The target is a helix-turn-helix domain-containing protein from Trichococcus flocculiformis.

Target sequence: METGKLVRAIRLNKKLKAKDVYTDILTRPASIRFERGESDTTTERLFLILQRLNISLDEFYFLYYNSRENPLFQILDELVRVHKLSDGESLLILERGFSAQYEKTSYLGYLHYACIARLLATTYVELPYPKKQVEIILDYLFQIQS

Starting minibinder sequence: MSRRRRSPEERARMRAEYERLLEEYRGYDFDDFAELMPNSPFPPSDGPAFFLLGAEASIRRAREAAA

The predicted pose of the binder on its target:
Amino acid sequence: METGKLVRAIRLNKKLKAKDVYTDILTRPASIRFERGESDTTTERLFLILQRLNISLDEFYFLYYNSRENPLFQILDELVRVHKLSDGESLLILERGFSAQYEKTSYLGYLHYACIARLLATTYVELPYPKKQVEIILDYLFQIQS
Amino acid sequence: MSRRRRSPEERARMRAEYERLLEEYRGYDFDDFAELMPNSPFPPSDGPAFFLLGAEASIRRAREAAA
Repeated sequence: METGKLVRAIRLNKKLKAKDVYTDILTRPASIRFERGESDTTTERLFLILQRLNISLDEFYFLYYNSRENPLFQILDELVRVHKLSDGESLLILERGFSAQYEKTSYLGYLHYACIARLLATTYVELPYPKKQVEIILDYLFQIQS
Repeated sequence: MSRRRRSPEERARMRAEYERLLEEYRGYDFDDFAELMPNSPFPPSDGPAFFLLGAEASIRRAREAAA
């Protein structure tokens, strides 16, 4: 029951106390079980909780489902796994795979994760710092959207 | 679909902010950023920025340990 665990993470990130969020929505024992993932809640209560967190349903939905079904979050999990193994050659293999997917799809996420894989690999393999790749990500992220 | 590019001054300011965040996360490893993902200071649409920050912090941590 991952809903309550995500609510807890958001509440703590915003430095809110449980009473600030759950008063008149869940009892204290119920809120504890909810945040531990031991119970779920109703849709109506969730909407009220999200209002207390000052977060839209769209933002909550994005956070809840992107980590599980979004290929880009699956990519993050793979990068973390390989990084924990200190396996620089596997990071370079991931970079090449992401680059190939970018060339096939034109999806910018793959370009960005290829750059990140190469950057991480410099910790374990003797490579020059990938300044161009880092700047590609920064230049994209700092564009003004209309 | 249309986008406007930031001015050179705005880009410089945002790069300075990125460097400030790198100092704030001094000593962190990339693994720490994966655990912080639900509490990211970036909106979800800026996920690559958070992971770039994590990768940079990890490299700086490793470089400092080697010095």

All structures and outcomes here were predicted by computation rather than measured, and real binding may differ.

The first round tried A55W, which was predicted to be harmful. On the binder's third helix, A55 had rested against the target's L119 and L120, whereas the tryptophan variant could not be placed with confidence. There was probably too little room for a large ring. The starting design was retained.

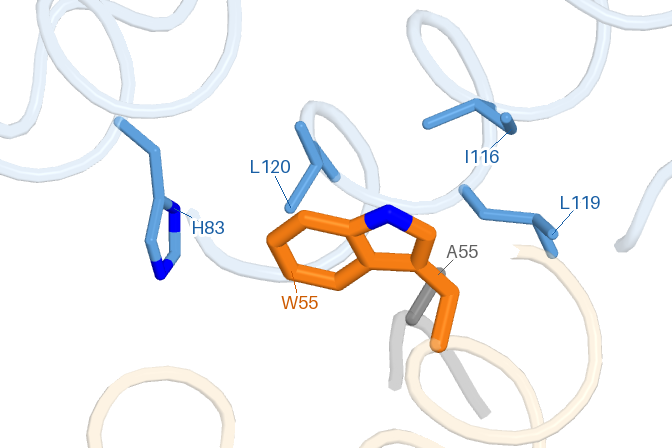
A55W, with the old side chain in gray, the new one in orange and target residues H83, I116, L119 and L120 in blue. Here and below, any dashes link polar atoms that lie close in one sampled model; some don't hold up in repeat predictions, and the text doesn't count them.

With D31V, in the second helix, the modelled interface improved. Both aspartate and valine lay against the target's K84, and the aspartate had formed no salt bridge, so a nonpolar group may have better suited the lysine's hydrocarbon stem. Although binder E56 stopped packing against target Y129, this became the best design so far.

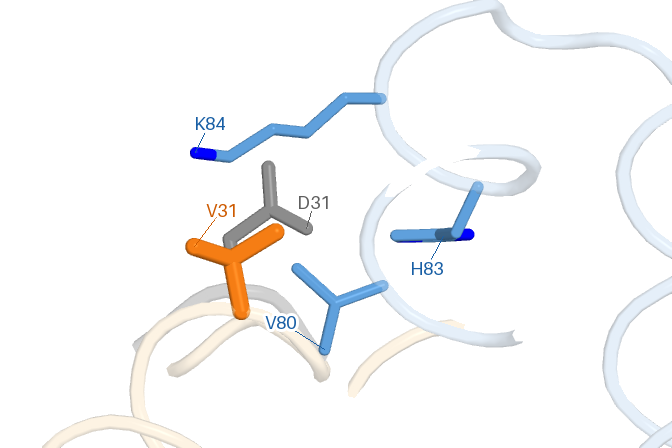
D31V beside target residues V80, H83 and K84.

E56G, in the third helix, was predicted to be very harmful. The glutamate had touched the target's L119 and hydrogen-bonded to its Y129, and with glycine no reliable pose emerged. Glycine has no side chain to make those contacts and also tends to destabilize helices, so either effect could have contributed.

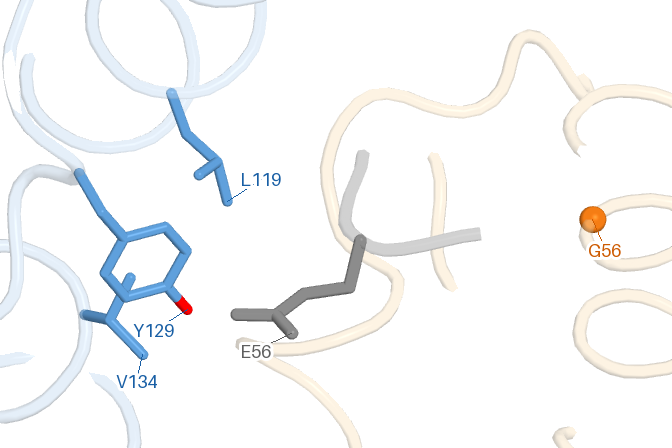
E56G on the earlier pose, with target residues L119, Y129 and V134.

The next round paired R6F/E56W, and the modelled interface deteriorated sharply. From the N-terminal loop, R6 had hydrogen-bonded to the target backbone at F142 and Q143. Neither new ring could be positioned confidently. Losing E56 again was a plausible cause, though the substitutions were not separated.

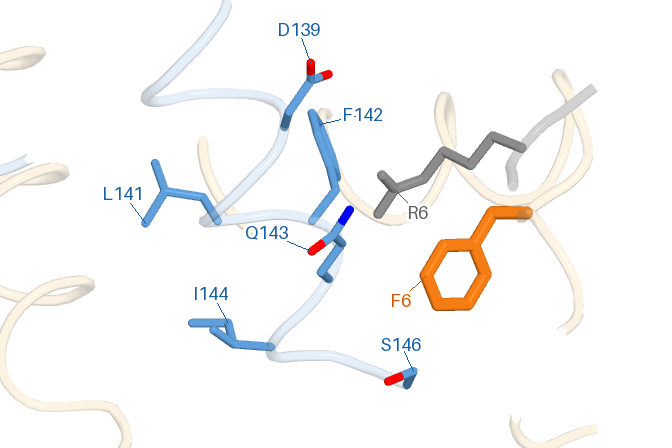
R6F near target residues D139, F142, Q143 and I144.

R6V/M14V was predicted to be harmless, with no clear gain. V6 gave up the backbone hydrogen bonds but still touched the target's I144, while V14, in the first helix, kept methionine's contact with target F142. The arginine's bonds therefore seemed dispensable, pointing further toward E56W in the previous round. The D31V variant remained the best design so far.

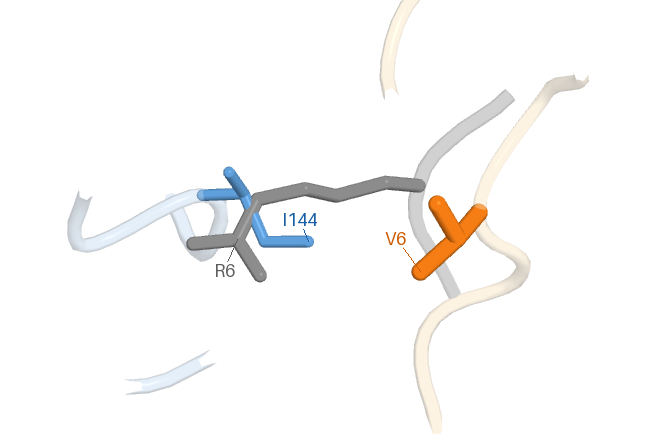
R6V with target residue I144, the old binder overlaid on the new pose.

Y18W/S58V made the modelled interface deteriorate greatly. Y18, in the first helix, had leaned on the target's L138, while S58, in the third, only grazed its H83 and L120. The variant had no dependable placement. Added bulk at either site might have disturbed the fit.

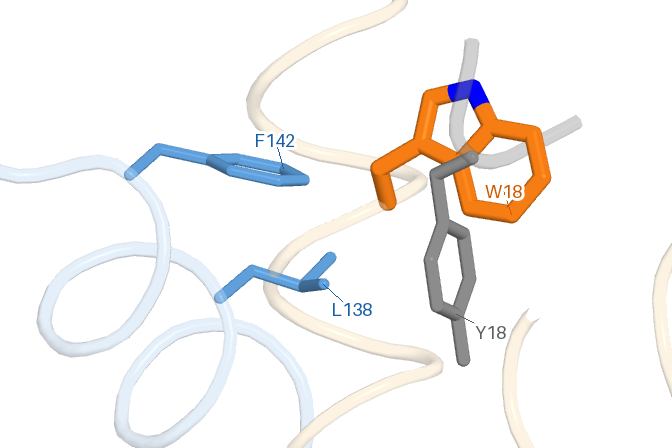
Y18W on the earlier pose, with target residues L138 and F142.

P48Q, near the start of the third helix, was predicted to be harmful. Glutamine met the target's H112 and Y113 as proline had, but binder L52 lost target V134 and binder R6 lost target I144. Proline's rigid ring may have helped set the position of this helix.

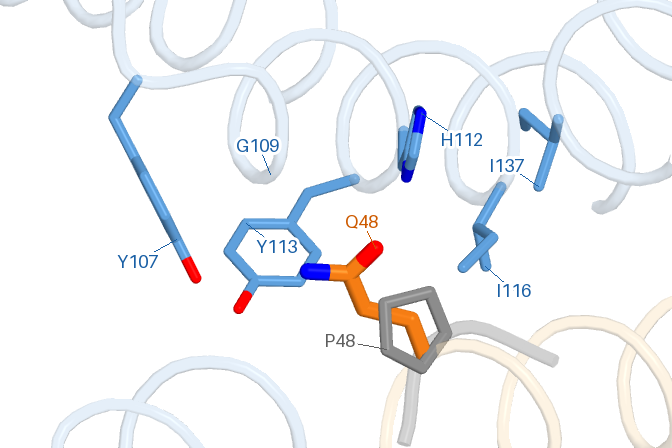
P48Q among target residues H112, Y113, I116 and I137.

Under P38R/S58L, the modelled interface deteriorated severely. P38, in the second helix, had made no consistent target contact, S58 had made only marginal ones, and the variant's pose was uncertain. Another poor result with a larger nonpolar residue at position 58 suggested limited space there, although neither was tested alone.

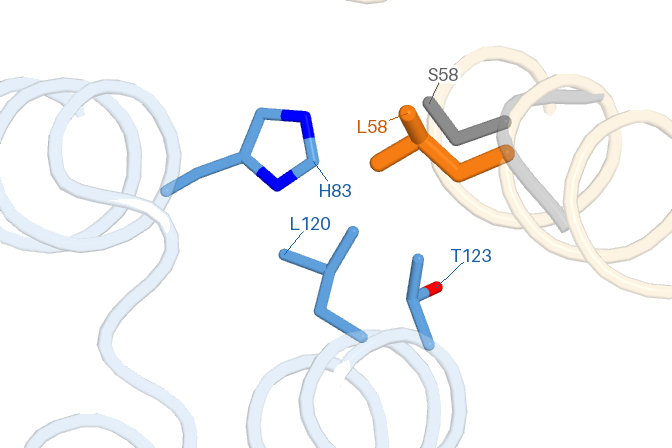
S58L on the earlier pose, with target residues H83, L120 and T123.

D29E/A62M was predicted to be strongly harmful. D29, in the loop before the second helix, had hydrogen-bonded to the target's H83, and A62, in the third helix, had just brushed its T123. No trustworthy arrangement was found for the variant. Glutamate may have been too long for the hydrogen bond, or methionine too large for its site.

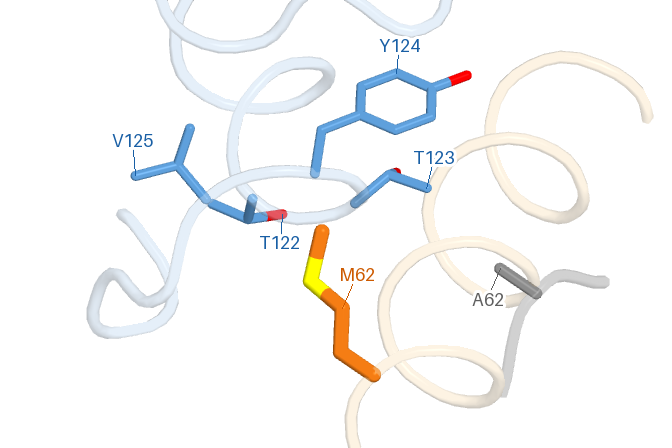
A62M on the earlier pose, with target residues T122, T123, Y124 and V125.

Next came P38R/S45L, and the modelled interface improved. Unlike proline, R38 lay against the target's F73 and formed a salt bridge with its D77, using both arginine's long stem and its charged tip. Loop position 45 had no stable target contact before or after, making R38 the likelier contributor and S58L the likelier source of the earlier trouble. Both substitutions entered the best design so far.

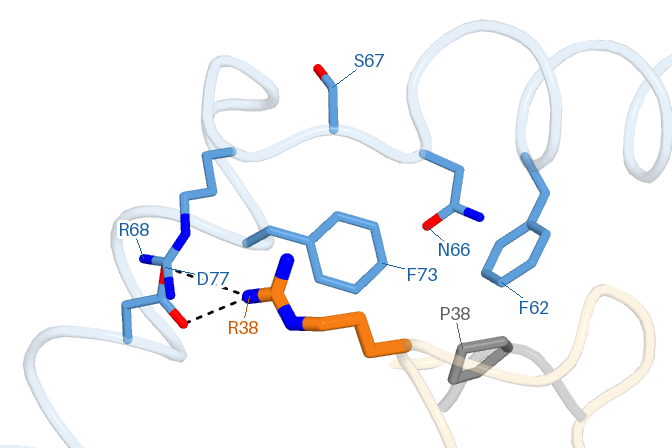
P38R with target residues F62, F73 and D77.

Y18T/D29Q was predicted to be highly harmful. Y18 had been covering the target's L138 and F142, with D29 bonded to its H83, and the variant could not be reliably positioned. Threonine lacks the ring's reach and glutamine lacks the charge. Either loss could have mattered, as each position had already figured in an unfavorable pair.

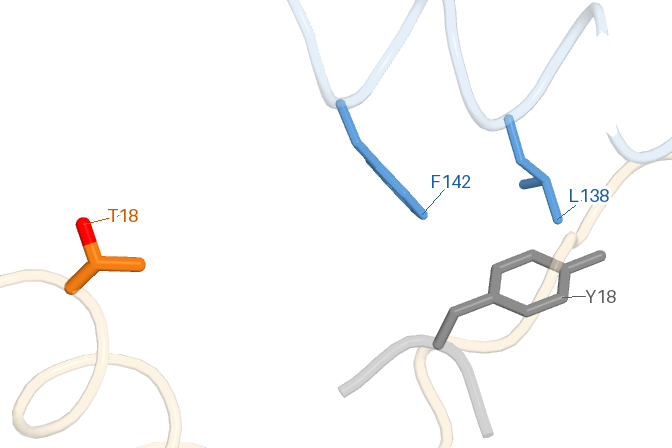
Y18T on the earlier pose, with target residues L138 and F142.

G47Q/I59L, both in the third helix, was predicted to be helpful. The binder shifted, and where I59 had touched the target's L119, L59 met its T122, T123 and Y129. Binder E56 also regained its packing against Y129. Q47 skimmed the target's L72 and Y113, where glycine had made no lasting contact. Both new residues favor helices more than those they replaced, so either could have helped, and both were carried forward.

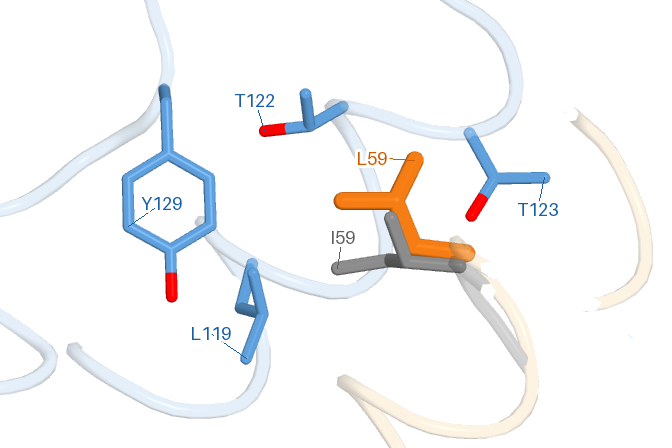
I59L beside target residues L119, T122, T123 and Y129.

With R6L/A34V, the modelled interface improved. In the second helix, A34 had scarcely reached the target's V80, whereas V34 settled against its F73, L76 and V80. R6 had by then been hydrogen-bonding to the backbone of target D139, which L6 hardly touched. Fuller coverage of the hydrophobic patch by valine seemed the better explanation, though it was not isolated. The pair joined the best design so far.

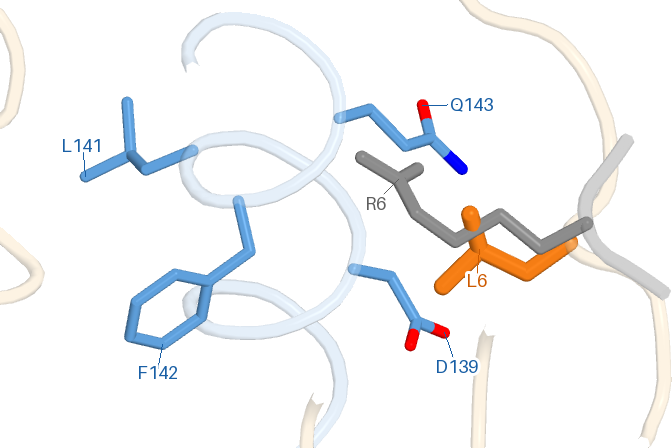
R6L near target residues D139, L141, F142 and Q143.

P43F/E56M was predicted to be harmful. In the loop before the third helix, F43 kept proline's contact with the target's Y61 and added its N70 and L72. M56 touched target V134 but lost the hydrogen bond to Y129, and binder D29 lost its bond to target H83. As with glycine and tryptophan at position 56, the missing glutamate may have been the main cost.

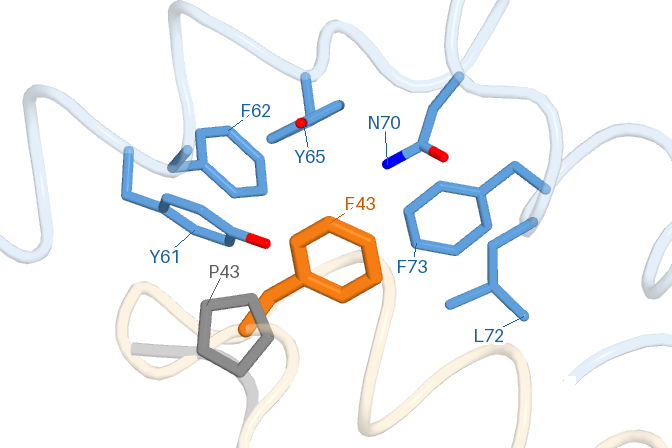
P43F among target residues Y61, N70, L72 and F73.

After D46R, in the same loop, the modelled interface deteriorated drastically. The aspartate had rested on the target's L141, but arginine found no regular partner. The binder moved, and its D29, M37 and F42 lost the target's H83, F73 and D58, respectively. A longer side chain of opposite charge may have reshaped the loop, with effects well beyond it.

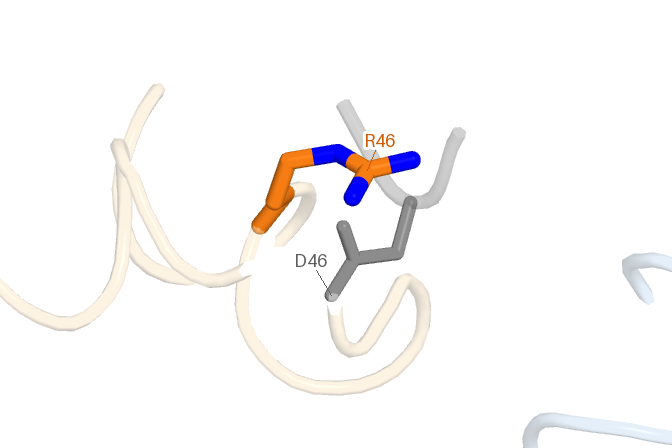
D46R, the old binder overlaid on the new pose, with no target residue near enough to draw.

F42W, also in that loop, was predicted to be harmless but offered no advantage. Phenylalanine had touched the target's D58, while tryptophan made no persistent contact, suggesting that this interaction contributed little. F42 was kept.

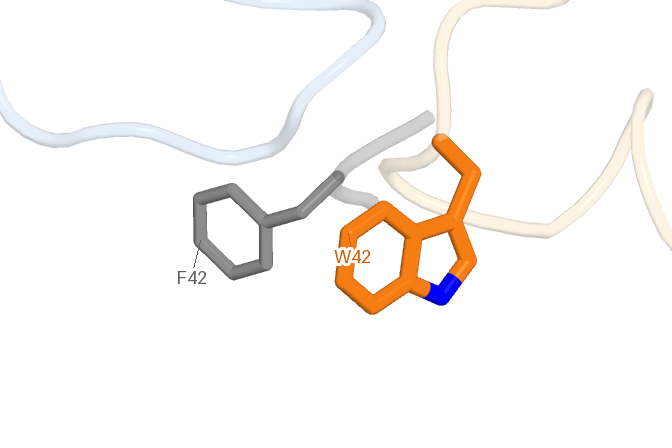
F42W, the old binder overlaid on the new pose, with no target residue in drawing range.

F30M/A49L caused the modelled interface to deteriorate. In the second helix, F30 had nestled among the target's L79, V80, I116 and L120, of which M30 kept only L120. In the third helix, L49 retained alanine's contact with target L141 and added F142. The pose shifted, and binder V34 lost target L76. Methionine probably filled the hydrophobic site less well than the ring, although the larger leucine could also have displaced the binder.

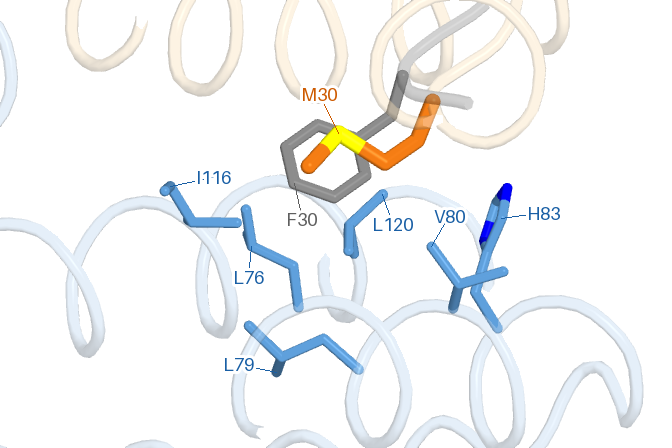
F30M with target residues L79, V80, I116 and L120.

The best design overall carried R6L/D31V/A34V/P38R/S45L/G47Q/I59L. Its interface was modelled with confidence and was predicted to be far better than that of the start.

Final sequence: MSRRRLSPEERARMRAEYERLLEEYRGYDFVDFVELMRNSPFPPLDQPAFFLLGAEASLRRAREAAA

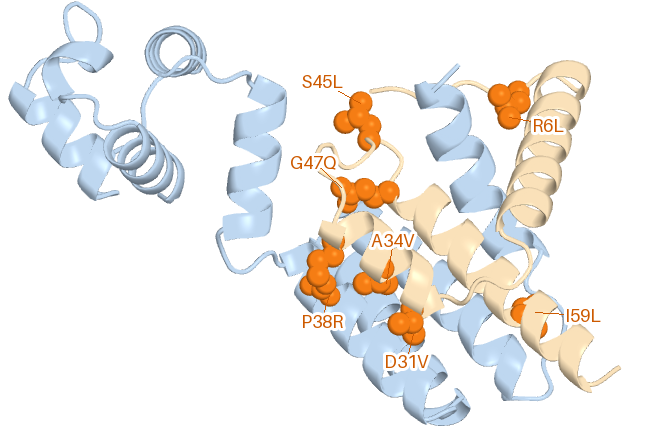
The whole final complex, with the target in pale blue, the binder in pale orange and side chains that differ from the start as orange spheres.

Against this target, the predictions favor closely fitted hydrophobic side chains on the binder's second and third helices. In the second, that means an aromatic F30 against the target's L79, V80, I116 and L120, with compact valines at 31 and 34 facing its K84 and its F73, L76 and V80 patch. In the third, it means a rigid P48, a small A55 and a leucine at 59 beside target Y129. Binder F51 and L52 also cover hydrophobic surface, but were never varied.

Around this core, the predictions favor a glutamate at 56 bonded to target Y129 and an aspartate at 46. Paired substitutions give less direct support for binder R38 against target D77, D29 against target H83, and Y18 against target L138. Binder positions 6, 14 and 42 appear more tolerant. The changes to avoid are bulk at 55 and probably 58, replacement of E56, glutamine at 48 and arginine at 46, with caution also warranted in replacing Y18, D29 or F30.